The binder covers a largely helical surface of a FaeA-like family protein from Enterobacterales, where exposed tyrosines and aliphatic side chains lie among charged residues and neighbouring loops. All structures and outcomes here come from computational prediction and remain untested by experiment.

Target sequence: MENRKNSTQPSQTDQVFNVISKLCTVQEMQMAPPPESWPSTRDVAEQCDFTIYKARYLLLKLTDSGLVMVTPSPVKNSLRWYK

Starting antibody Fv: VH: QVQLPESGPRLVKPSETLSLTCSVSGESISPATNNWTWIRQHPGKGLEWIGNIFYEGDTSYSPSLKTRLTISIDTSKNQFYLRLNSATAADTAVYYCARLTLLKSSEGQKAFAMDVWGQGTTVTVSS VL: DIVMTQSPLSLPVTPGEPASISCRSSQSLDEDDVDTTLDWYLQKPGQSPQLLIYLISNRFSGVPDRFSGSGSGTYFTLKISRVEAEDVGVYYCMQGNHEPFTFGQGTKVEIK

Modelled complex:
Amino acid sequence: MENRKNSTQPSQTDQVFNVISKLCTVQEMQMAPPPESWPSTRDVAEQCDFTIYKARYLLLKLTDSGLVMVTPSPVKNSLRWYK
Amino acid sequence: QVQLPESGPRLVKPSETLSLTCSVSGESISPATNNWTWIRQHPGKGLEWIGNIFYEGDTSYSPSLKTRLTISIDTSKNQFYLRLNSATAADTAVYYCARLTLLKSSEGQKAFAMDVWGQGTTVTVSS
Amino acid sequence: DIVMTQSPLSLPVTPGEPASISCRSSQSLDEDDVDTTLDWYLQKPGQSPQLLIYLISNRFSGVPDRFSGSGSGTYFTLKISRVEAEDVGVYYCMQGNHEPFTFGQGTKVEIK
């Protein structure tokens, strides 16, 4: 049983993961979309209404757990994230 | 060994721009786990966060300074910068740069912390 | 802005005795899915600040085990089990869960 005030609302980690999943699904028509088209940290932050700092924190947590991948260096002036 | 020397003019006249450079040595500025931070300490006072920059250029600024503040980065020089326009005597302080890096606990918790600090540079804003 | 309030502001100690510093935030630092960024820094005389404790209770590399941190919500504590002469300086708590990041006022620890 969860004692959270927002038991019907997705967690902040789930919100970030859902946004990444949505943005990647739009690109699934290409079976290897170019890295330049992958979501940026800013894309995720804006969709979640989070700060860049919080979006990056949550994306790094998802990357550490293996649910999200990140480019090893910036692509088009930003790190890119994908499933 | 990572070092973060600060440099720039030590005396700034009122209304002029305070400009500082943090040179990162011993590592590349680019890891996604790192942010780069400016902090200052007024004479005889505590620490004040000024702002952060990620290596790709996204910034966060203290609201009290935001209208006068620019933090920028040059990854090819492994440096990041502070510009504070319209300086006043209230901007007199020791300025530090620091690395804000993602640290982990043995239980898998994660948070950013300022784990490497520069030596600090004193800037005086005076006629 | 989250105000961080430290107590005491001045803490004279005798070497070998324990010391305790509290830090209270103006609102809870508990946040869904975001681990609490509550750090402690020490600024020794004439030096830059250095990280002691991160994530409330985790000692940074090289920090002696006489330092410990605890707390949750709005109330956090740094303890030094046996103060040594090298521990003198100003201790700052800091929260980084919410922008702007904010420090406590500092606690000056000195040998009496």
């Amino acid at each position: 049983m969860e004692n959270r005030k927002n038991s019907t609302q997705p967690s902040q980690t789930d919100q970030v993961f859902n946004v990444i999943s949505k943005l990647c699904t739009v690109q699934e028509m290409q079976m290897a979309p170019p890295p330049e088209s992958w979501p940026s940290t800013r894309d995720v932050a804006e969709q979640c209404d989070f700060t860049i700092y919080k979006a990056r924190y949550l994306l790094l947590k998802l990357t550490d757990s293996g649910l999200v991948m990140v480019t090893p260096s910036p692509v088009k002036n930003s790190l890119r994230w994908y499933k | 060994q990572v070092q973060l020397p600060e440099s720039g003019p030590r005396l700034v006249k009122p209304s002029e721009t305070l400009s500082l450079t943090c040179s990162v040595s011993g590592e590349s500025i680019s890891p996604a786990t790192n942010n780069w931070t400016w902090i200052r300490q007024h004479p005889g006072k505590g620490l004040e966060w000024i702002g952060n920059i990620f290596y790709e250029g996204d910034t966060s600024y203290s609201p009290s300074l935001k209208t006068r503040l620019t933090i920028s980065i040059d990854t090819s020089k492994n440096q990041f910068y502070l510009r504070l326009n319209s300086a006043t005597a209230a901007d007199t302080a020791v300025y530090y740069c620091a690395r804000l890096t993602l640290l982990k606990s043995s239980e898998g918790q994660k948070a950013f912390a300022m784990d490497v600090w520069g030596q600090g540079t004193t800037v005086t804003v005076s006629s | 802005d989250i105000v961080m309030t430290q107590s005491p502001l001045s803490l004279p100690v005798t070497p070998g005795e324990p010391a305790s510093i509290s830090c209270r935030s103006s609102q809870s630092l508990d946040e869904d899915d975001v681990d609490t960024t509550l750090d402690w820094y020490l600024q020794k005389p004439g030096q830059s600040p250095q990280l002691l404790i991160y994530l409330i209770s985790n000692r940074f590399s090289g920090v002696p085990d006489r330092f410990s941190g605890s707390g949750s919500g709005t109330y956090f504590t740094l303890k030094i089990s046996r103060v040594e002469a090298e521990d003198v300086g100003v201790y700052y708590c800091m929260q980084g869960n919410h922008e702007p990041f904010t420090f406590g006022q500092g606690t000056k620890v000195e040998i009496k």

The prefixes H: and L: mark the antibody's heavy and light chains, each numbered sequentially, and unprefixed residues belong to the target. Each step mutates the reference, the best design so far, and is compared with it. Only mutations that improve on it are carried forward.

## Step 1: H:Phe54 and L:Asp35

Together, H:p.Phe54Glu and L:p.Asp35Trp are predicted to be very harmful. In the reference, H:Phe54 in CDR-H2 lies against Ile52, Tyr53 and Arg56, while L:Asp35 in CDR-L1 hydrogen-bonds to Tyr57. The variant cannot be placed reliably. Either charge in a hydrophobic contact or bulk at a polar one could be responsible.

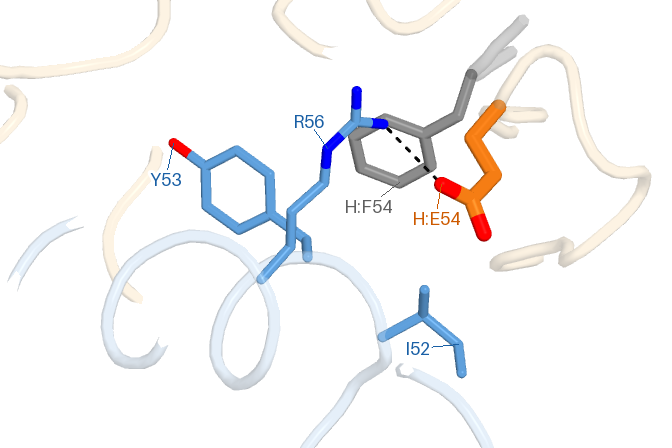
H:p.Phe54Glu beside Ile52, Tyr53 and Arg56, with the old side chain gray, the new one orange and target residues blue. Here and below, any dashes link polar atoms that lie close in one sampled model; the text goes by what most predictions agree on, which may be fewer bonds.

## Step 2: H:Phe54

H:p.Phe54Tyr is predicted to be harmless, though without benefit. The ring still meets Ile52 and Tyr53 but leaves Arg56. Elsewhere, H:Glu56 gains a hydrogen bond to Thr41 and H:Leu102 loses Leu60. Retaining an aromatic ring probably preserves the essential packing.

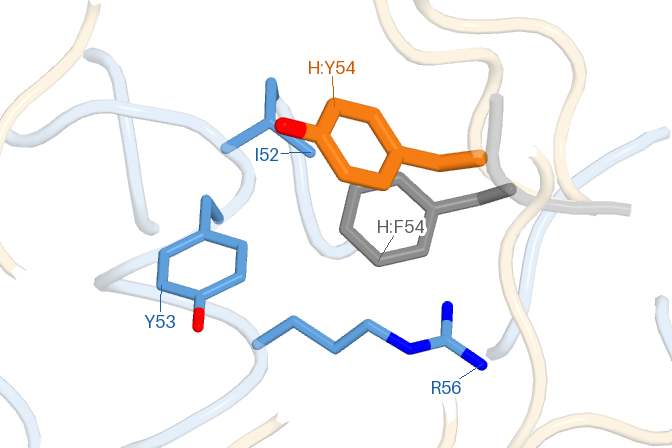
H:p.Phe54Tyr with Ile52, Tyr53 and Arg56.

## Step 3: H:Glu56 and L:Thr37

Combining H:p.Glu56Phe with L:p.Thr37Asp is expected to hurt. H:Glu56 in CDR-H2 pairs with Arg56 and rests against Ser78, whereas L:Thr37 in CDR-L1 only grazes Tyr53. No dependable pose emerges. Phenylalanine cannot form the salt bridge, although the added light-chain charge may also matter.

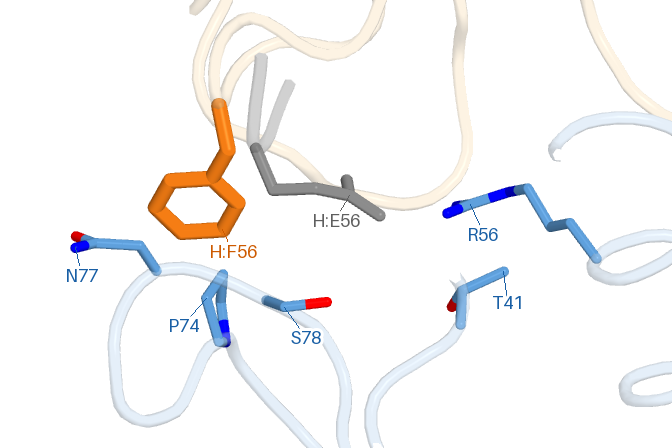
H:p.Glu56Phe among Thr41, Arg56, Pro74, Asn77 and Ser78.

## Step 4: L:Val34

With L:p.Val34Ala, the modelled interface deteriorates. The CDR-L1 valine sits against Tyr57, and trimming it leaves the binding mode uncertain, suggesting that this small hydrophobic contact helps seat the loop.

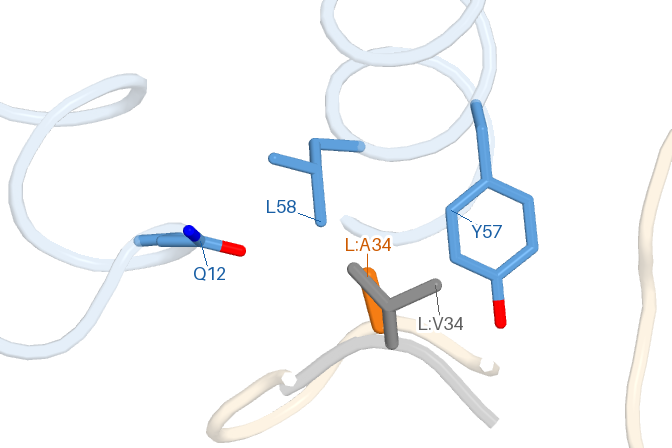
L:p.Val34Ala near Gln12, Tyr57 and Leu58.

## Step 5: H:Phe54 and H:Ala111

Pairing H:p.Phe54Tyr with H:p.Ala111Thr leaves the modelled interface about as good as before. Tyrosine again keeps Ile52 and Tyr53 without Arg56. In CDR-H3, alanine skims Tyr57 and threonine also brushes Tyr53, while H:Leu102 loses Tyr57. Position 111 seems too peripheral for this substitution to matter.

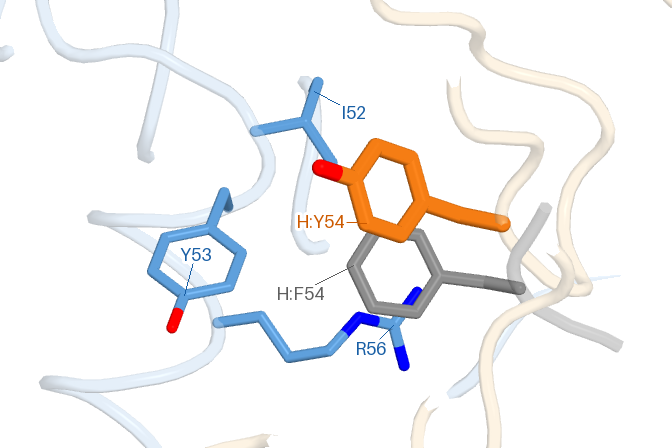
H:p.Phe54Tyr against Ile52, Tyr53 and Arg56.

## Step 6: H:Tyr55 and L:Thr37

H:p.Tyr55Leu and L:p.Thr37Ser are jointly expected to help greatly, and both enter the reference. Leucine in CDR-H2 retains tyrosine's contacts with Pro74 and Leu79, serine gives up threonine's glancing contact with Tyr53, and H:Phe112 now reaches Leu60. A compact aliphatic residue may suit the nonpolar loop better, but these modest changes neither explain so large a gain nor single out one mutation.

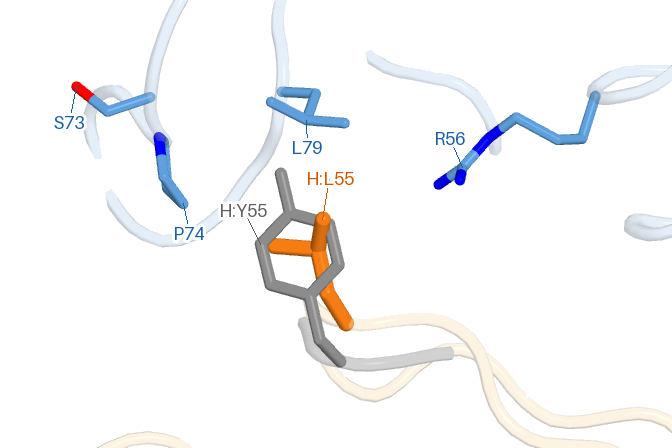
H:p.Tyr55Leu with Arg56, Ser73, Pro74 and Leu79.

## Step 7: H:Asp58 and H:Lys110

The modelled interface deteriorates sharply under H:p.Asp58Asn and H:p.Lys110Pro. H:Asp58 in CDR-H2 touches Ile52 and pairs with Arg42. H:Lys110 in CDR-H3 pairs with Asp64, and its backbone hydrogen-bonds to Tyr57. The variant has no trustworthy placement. Both charges disappear, and proline, which constrains the backbone and lacks an amide hydrogen, may also distort the loop.

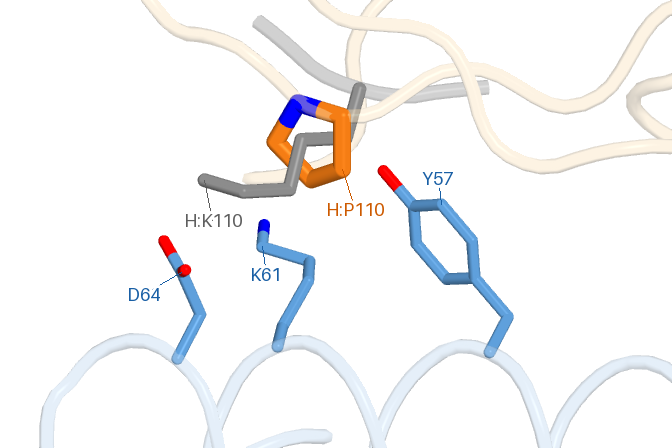
H:p.Lys110Pro near Tyr57, Lys61 and Asp64, with the variant laid onto the earlier design's pose.

## Step 8: H:Glu56

On its own, H:p.Glu56Ser is predicted to be severely harmful. Short, neutral serine cannot reproduce the salt bridge to Arg56, and the complex is no longer modelled with confidence. Together with step 3, this suggests that the position needs an acid.

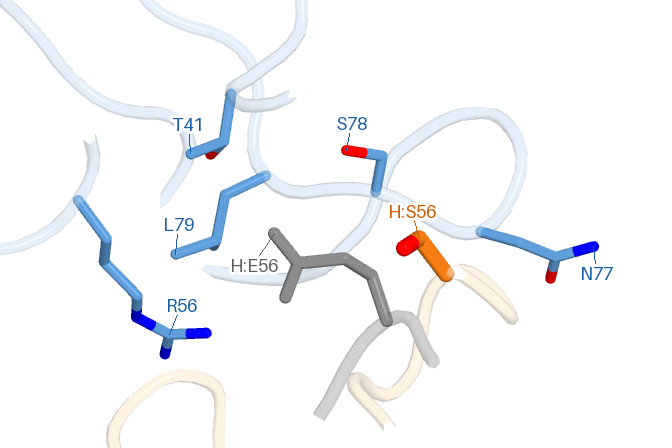
H:p.Glu56Ser amid Thr41, Arg56, Asn77, Ser78 and Leu79.

## Step 9: H:Leu55 and L:Asp35

H:p.Leu55Phe with L:p.Asp35Asn is expected to hurt badly. Phenylalanine still meets Pro74 and Leu79, and asparagine keeps the hydrogen bonds to Tyr57. However, H:Phe112 loses Leu60 and H:Lys110 no longer lies against Asp64. The restored ring or the missing charge may unsettle CDR-H3, though the contacts leave the size of the loss unexplained.

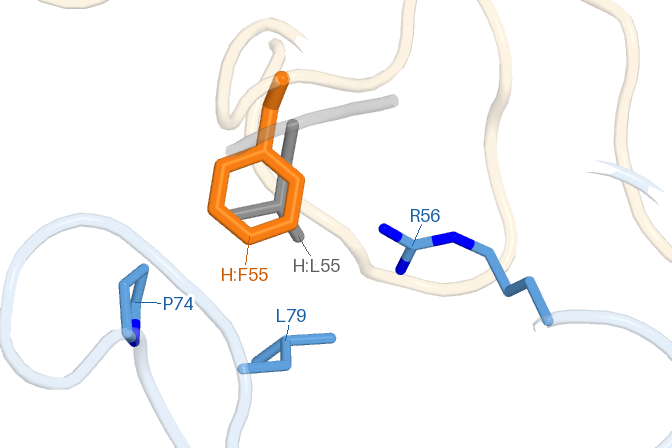
H:p.Leu55Phe beside Arg56, Pro74 and Leu79.

## Step 10: L:Asp32 and L:Asp35

L:p.Asp32Gly and L:p.Asp35Asn together are predicted to be highly harmful. L:Asp32 normally rests on Ser11 and hydrogen-bonds to Gln12, while L:Asp35 engages Tyr57. No convincing pose remains. Glycine may loosen CDR-L1, but the asparagine shared with step 9 also makes the lost charge at position 35 a suspect.

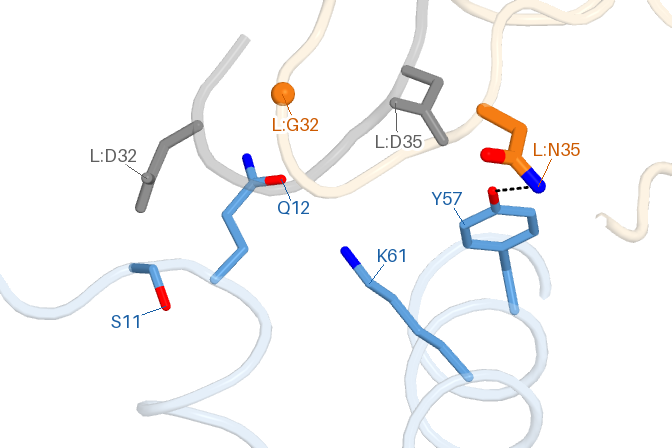
L:p.Asp32Gly and L:p.Asp35Asn with Ser11, Gln12, Tyr57 and Lys61.

## Step 11: H:Asp58 and H:Thr59

When H:p.Asp58Pro accompanies H:p.Thr59Ser in CDR-H2, the modelled interface deteriorates. Proline forfeits the Arg42 salt bridge and scarcely reaches Ile52. Serine replaces threonine's faint Ile52 contact with a hydrogen bond to the Tyr53 backbone. H:Glu56 gains Thr41 and Arg42, and L:Gly96 bonds to Tyr53, but L:Glu99 loses Thr51. The new contacts apparently cannot offset the lost charge or proline's rigidity.

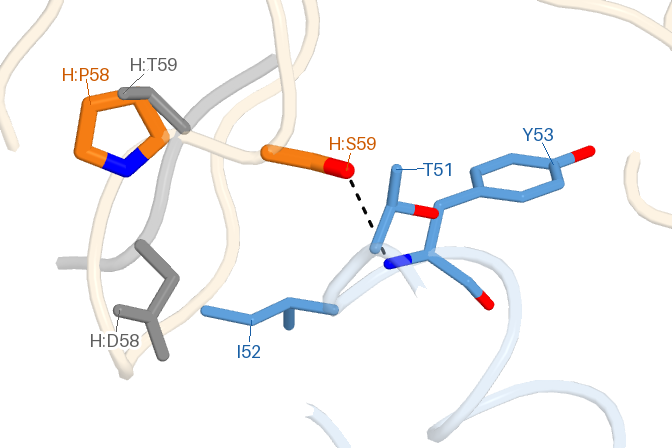
H:p.Asp58Pro and H:p.Thr59Ser near Thr51, Ile52 and Tyr53, with the old binder laid onto the new pose.

## Step 12: H:Phe54 and L:Asp32

The combination of H:p.Phe54Met and L:p.Asp32Ser is expected to hurt. Methionine keeps all of phenylalanine's partners, while serine retains only a bond from its backbone to Gln12. H:Asn35 and H:Leu100 gain Tyr53, L:Asp35 pairs with Lys61, and L:Glu99 loses Thr51. A flexible chain may pack less well than a flat ring, but the two effects cannot be separated here.

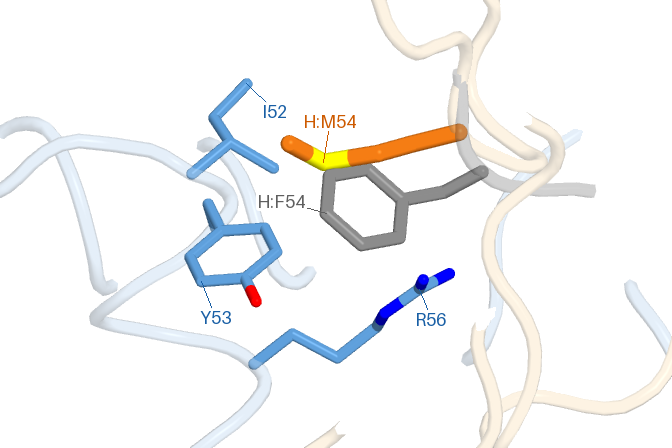
H:p.Phe54Met against Ile52, Tyr53 and Arg56.

## Step 13: H:Ala32

With H:p.Ala32Ile, the modelled interface improves, and the mutation joins the reference. This CDR-H1 residue keeps its backbone hydrogen bond to Arg56 and now also contacts Leu60 and Leu79. The larger, branched side chain probably fills hydrophobic space that alanine leaves open.

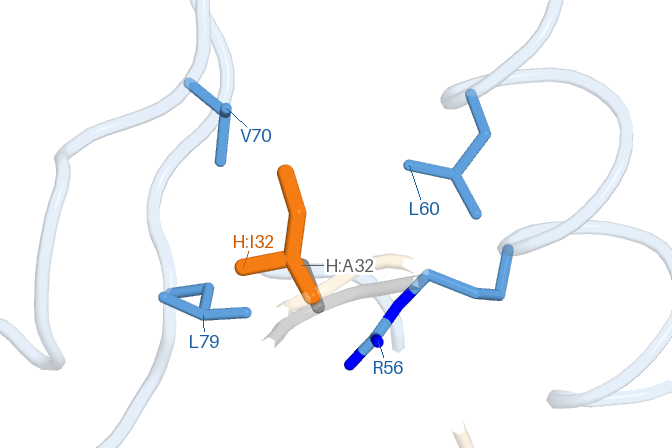
H:p.Ala32Ile among Arg56, Leu60, Val70 and Leu79.

## Step 14: L:Asp32

Alone, L:p.Asp32Ser is predicted to be harmless but no better. The Ser11 contact and one Gln12 hydrogen bond go, as does the H:Ile32 bond to Arg56, while the bond from the serine backbone to Gln12 persists. This acid seems dispensable, which points to methionine in step 12, although the reference has since changed.

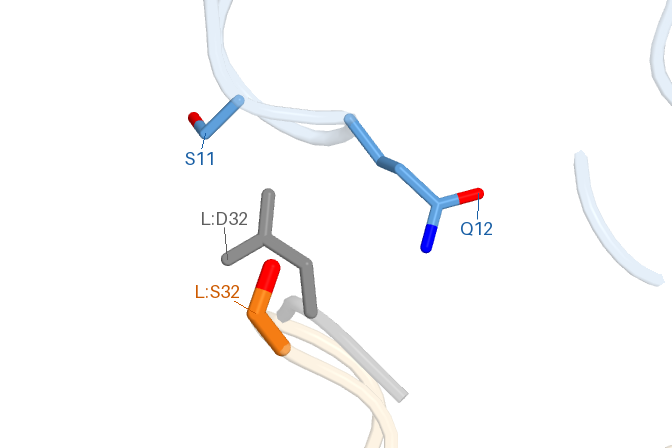
L:p.Asp32Ser next to Ser11 and Gln12.

## Step 15: L:Asp33

L:p.Asp33Ser is predicted to be harmful. In CDR-L1, serine preserves the hydrogen bonds to Gln12, Thr13 and Lys61 and nestles against Gln12, but loses Ser11. H:Glu56 gains Thr41, and L:Glu99 loses Thr51. A carboxylate probably caps this helix's amino terminus better than a hydroxyl, accepting bonds from both backbone and side chains.

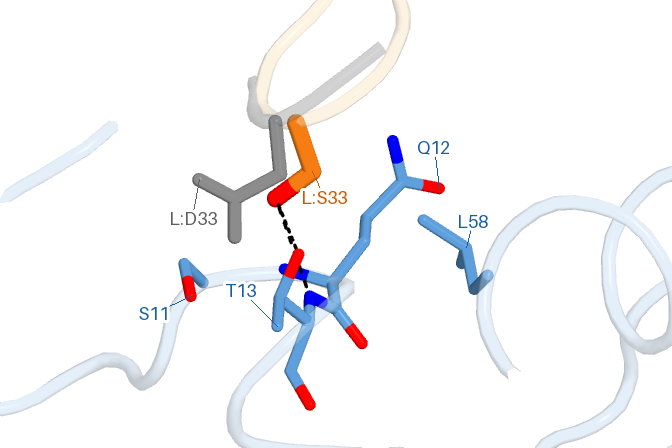
L:p.Asp33Ser with Ser11, Gln12, Thr13 and Leu58.

## Step 16: H:Glu56 and H:Lys110

Together, H:p.Glu56Asp and H:p.Lys110Leu are expected to help, and both are retained. Aspartate keeps the Arg56 salt bridge and Ser78 contact, and exchanges packing against Leu79 for a hydrogen bond to its backbone. Leucine surrenders the Asp64 salt bridge but keeps the backbone bond to Tyr57 and lies against Lys61 and Asp64. H:Asp58 now pairs with Arg56, while H:Ile32 loses its bond there. Either the shorter acid or the added packing could account for the gain.

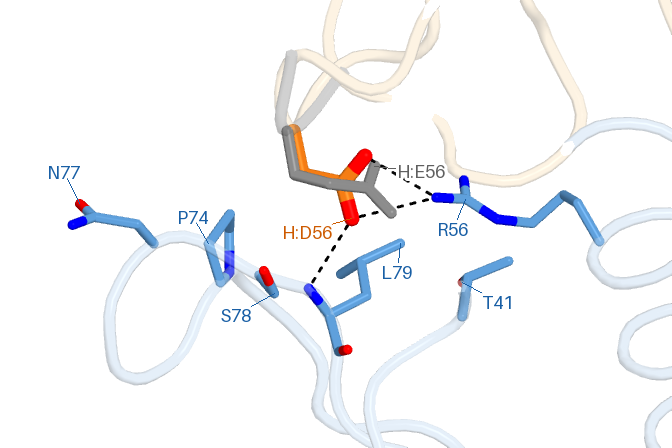
H:p.Glu56Asp surrounded by Thr41, Arg56, Pro74, Asn77, Ser78 and Leu79.

## The resulting design

The best design carries H:p.Ala32Ile, H:p.Tyr55Leu, H:p.Glu56Asp, H:p.Lys110Leu and L:p.Thr37Ser. Its interface is modelled with confidence and predicted to be far better than the starting one.

Final sequence: VH: QVQLPESGPRLVKPSETLSLTCSVSGESISPITNNWTWIRQHPGKGLEWIGNIFLDGDTSYSPSLKTRLTISIDTSKNQFYLRLNSATAADTAVYYCARLTLLKSSEGQLAFAMDVWGQGTTVTVSS VL: DIVMTQSPLSLPVTPGEPASISCRSSQSLDEDDVDTSLDWYLQKPGQSPQLLIYLISNRFSGVPDRFSGSGSGTYFTLKISRVEAEDVGVYYCMQGNHEPFTFGQGTKVEIK

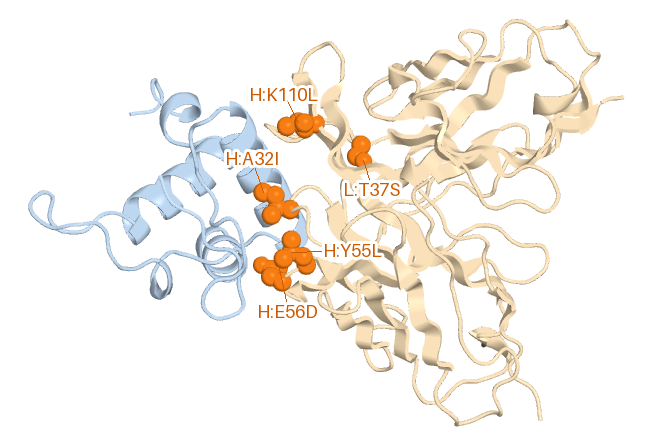
The final complex, with the target pale blue, the binder pale orange and side chains that differ from the start as orange spheres.

## What the target asks of a binder

The predictions favor a hydrophobic centre. Ile52 and Tyr53 suit an aromatic ring at position H:54, while H:Phe112, H:Leu102 and L:Val34 cover Tyr57. Aliphatic side chains suit Leu60, Pro74 and Leu79, with the clearest evidence for H:Ile32. H:Leu55, H:Leu110 and L:Ser37 are supported only in combination with other mutations.

Around this centre, the models favor acids: H:Asp56 and H:Asp58 at Arg56, L:Asp33 at Ser11 to Thr13, and probably L:Asp35 at Tyr57 and Lys61. L:Glu31 with Lys54 and H:Lys104 with Asp64 add salt bridges whose importance is untested. Serine is tolerated at L:32, as is threonine at H:111.

The predictions argue against removing the acid at H:56 or L:33, or shrinking L:Val34. On the weaker evidence of paired mutations, they also discourage a non-aromatic residue at H:54, a neutral one at H:58 or L:35, and proline at H:58 or H:110.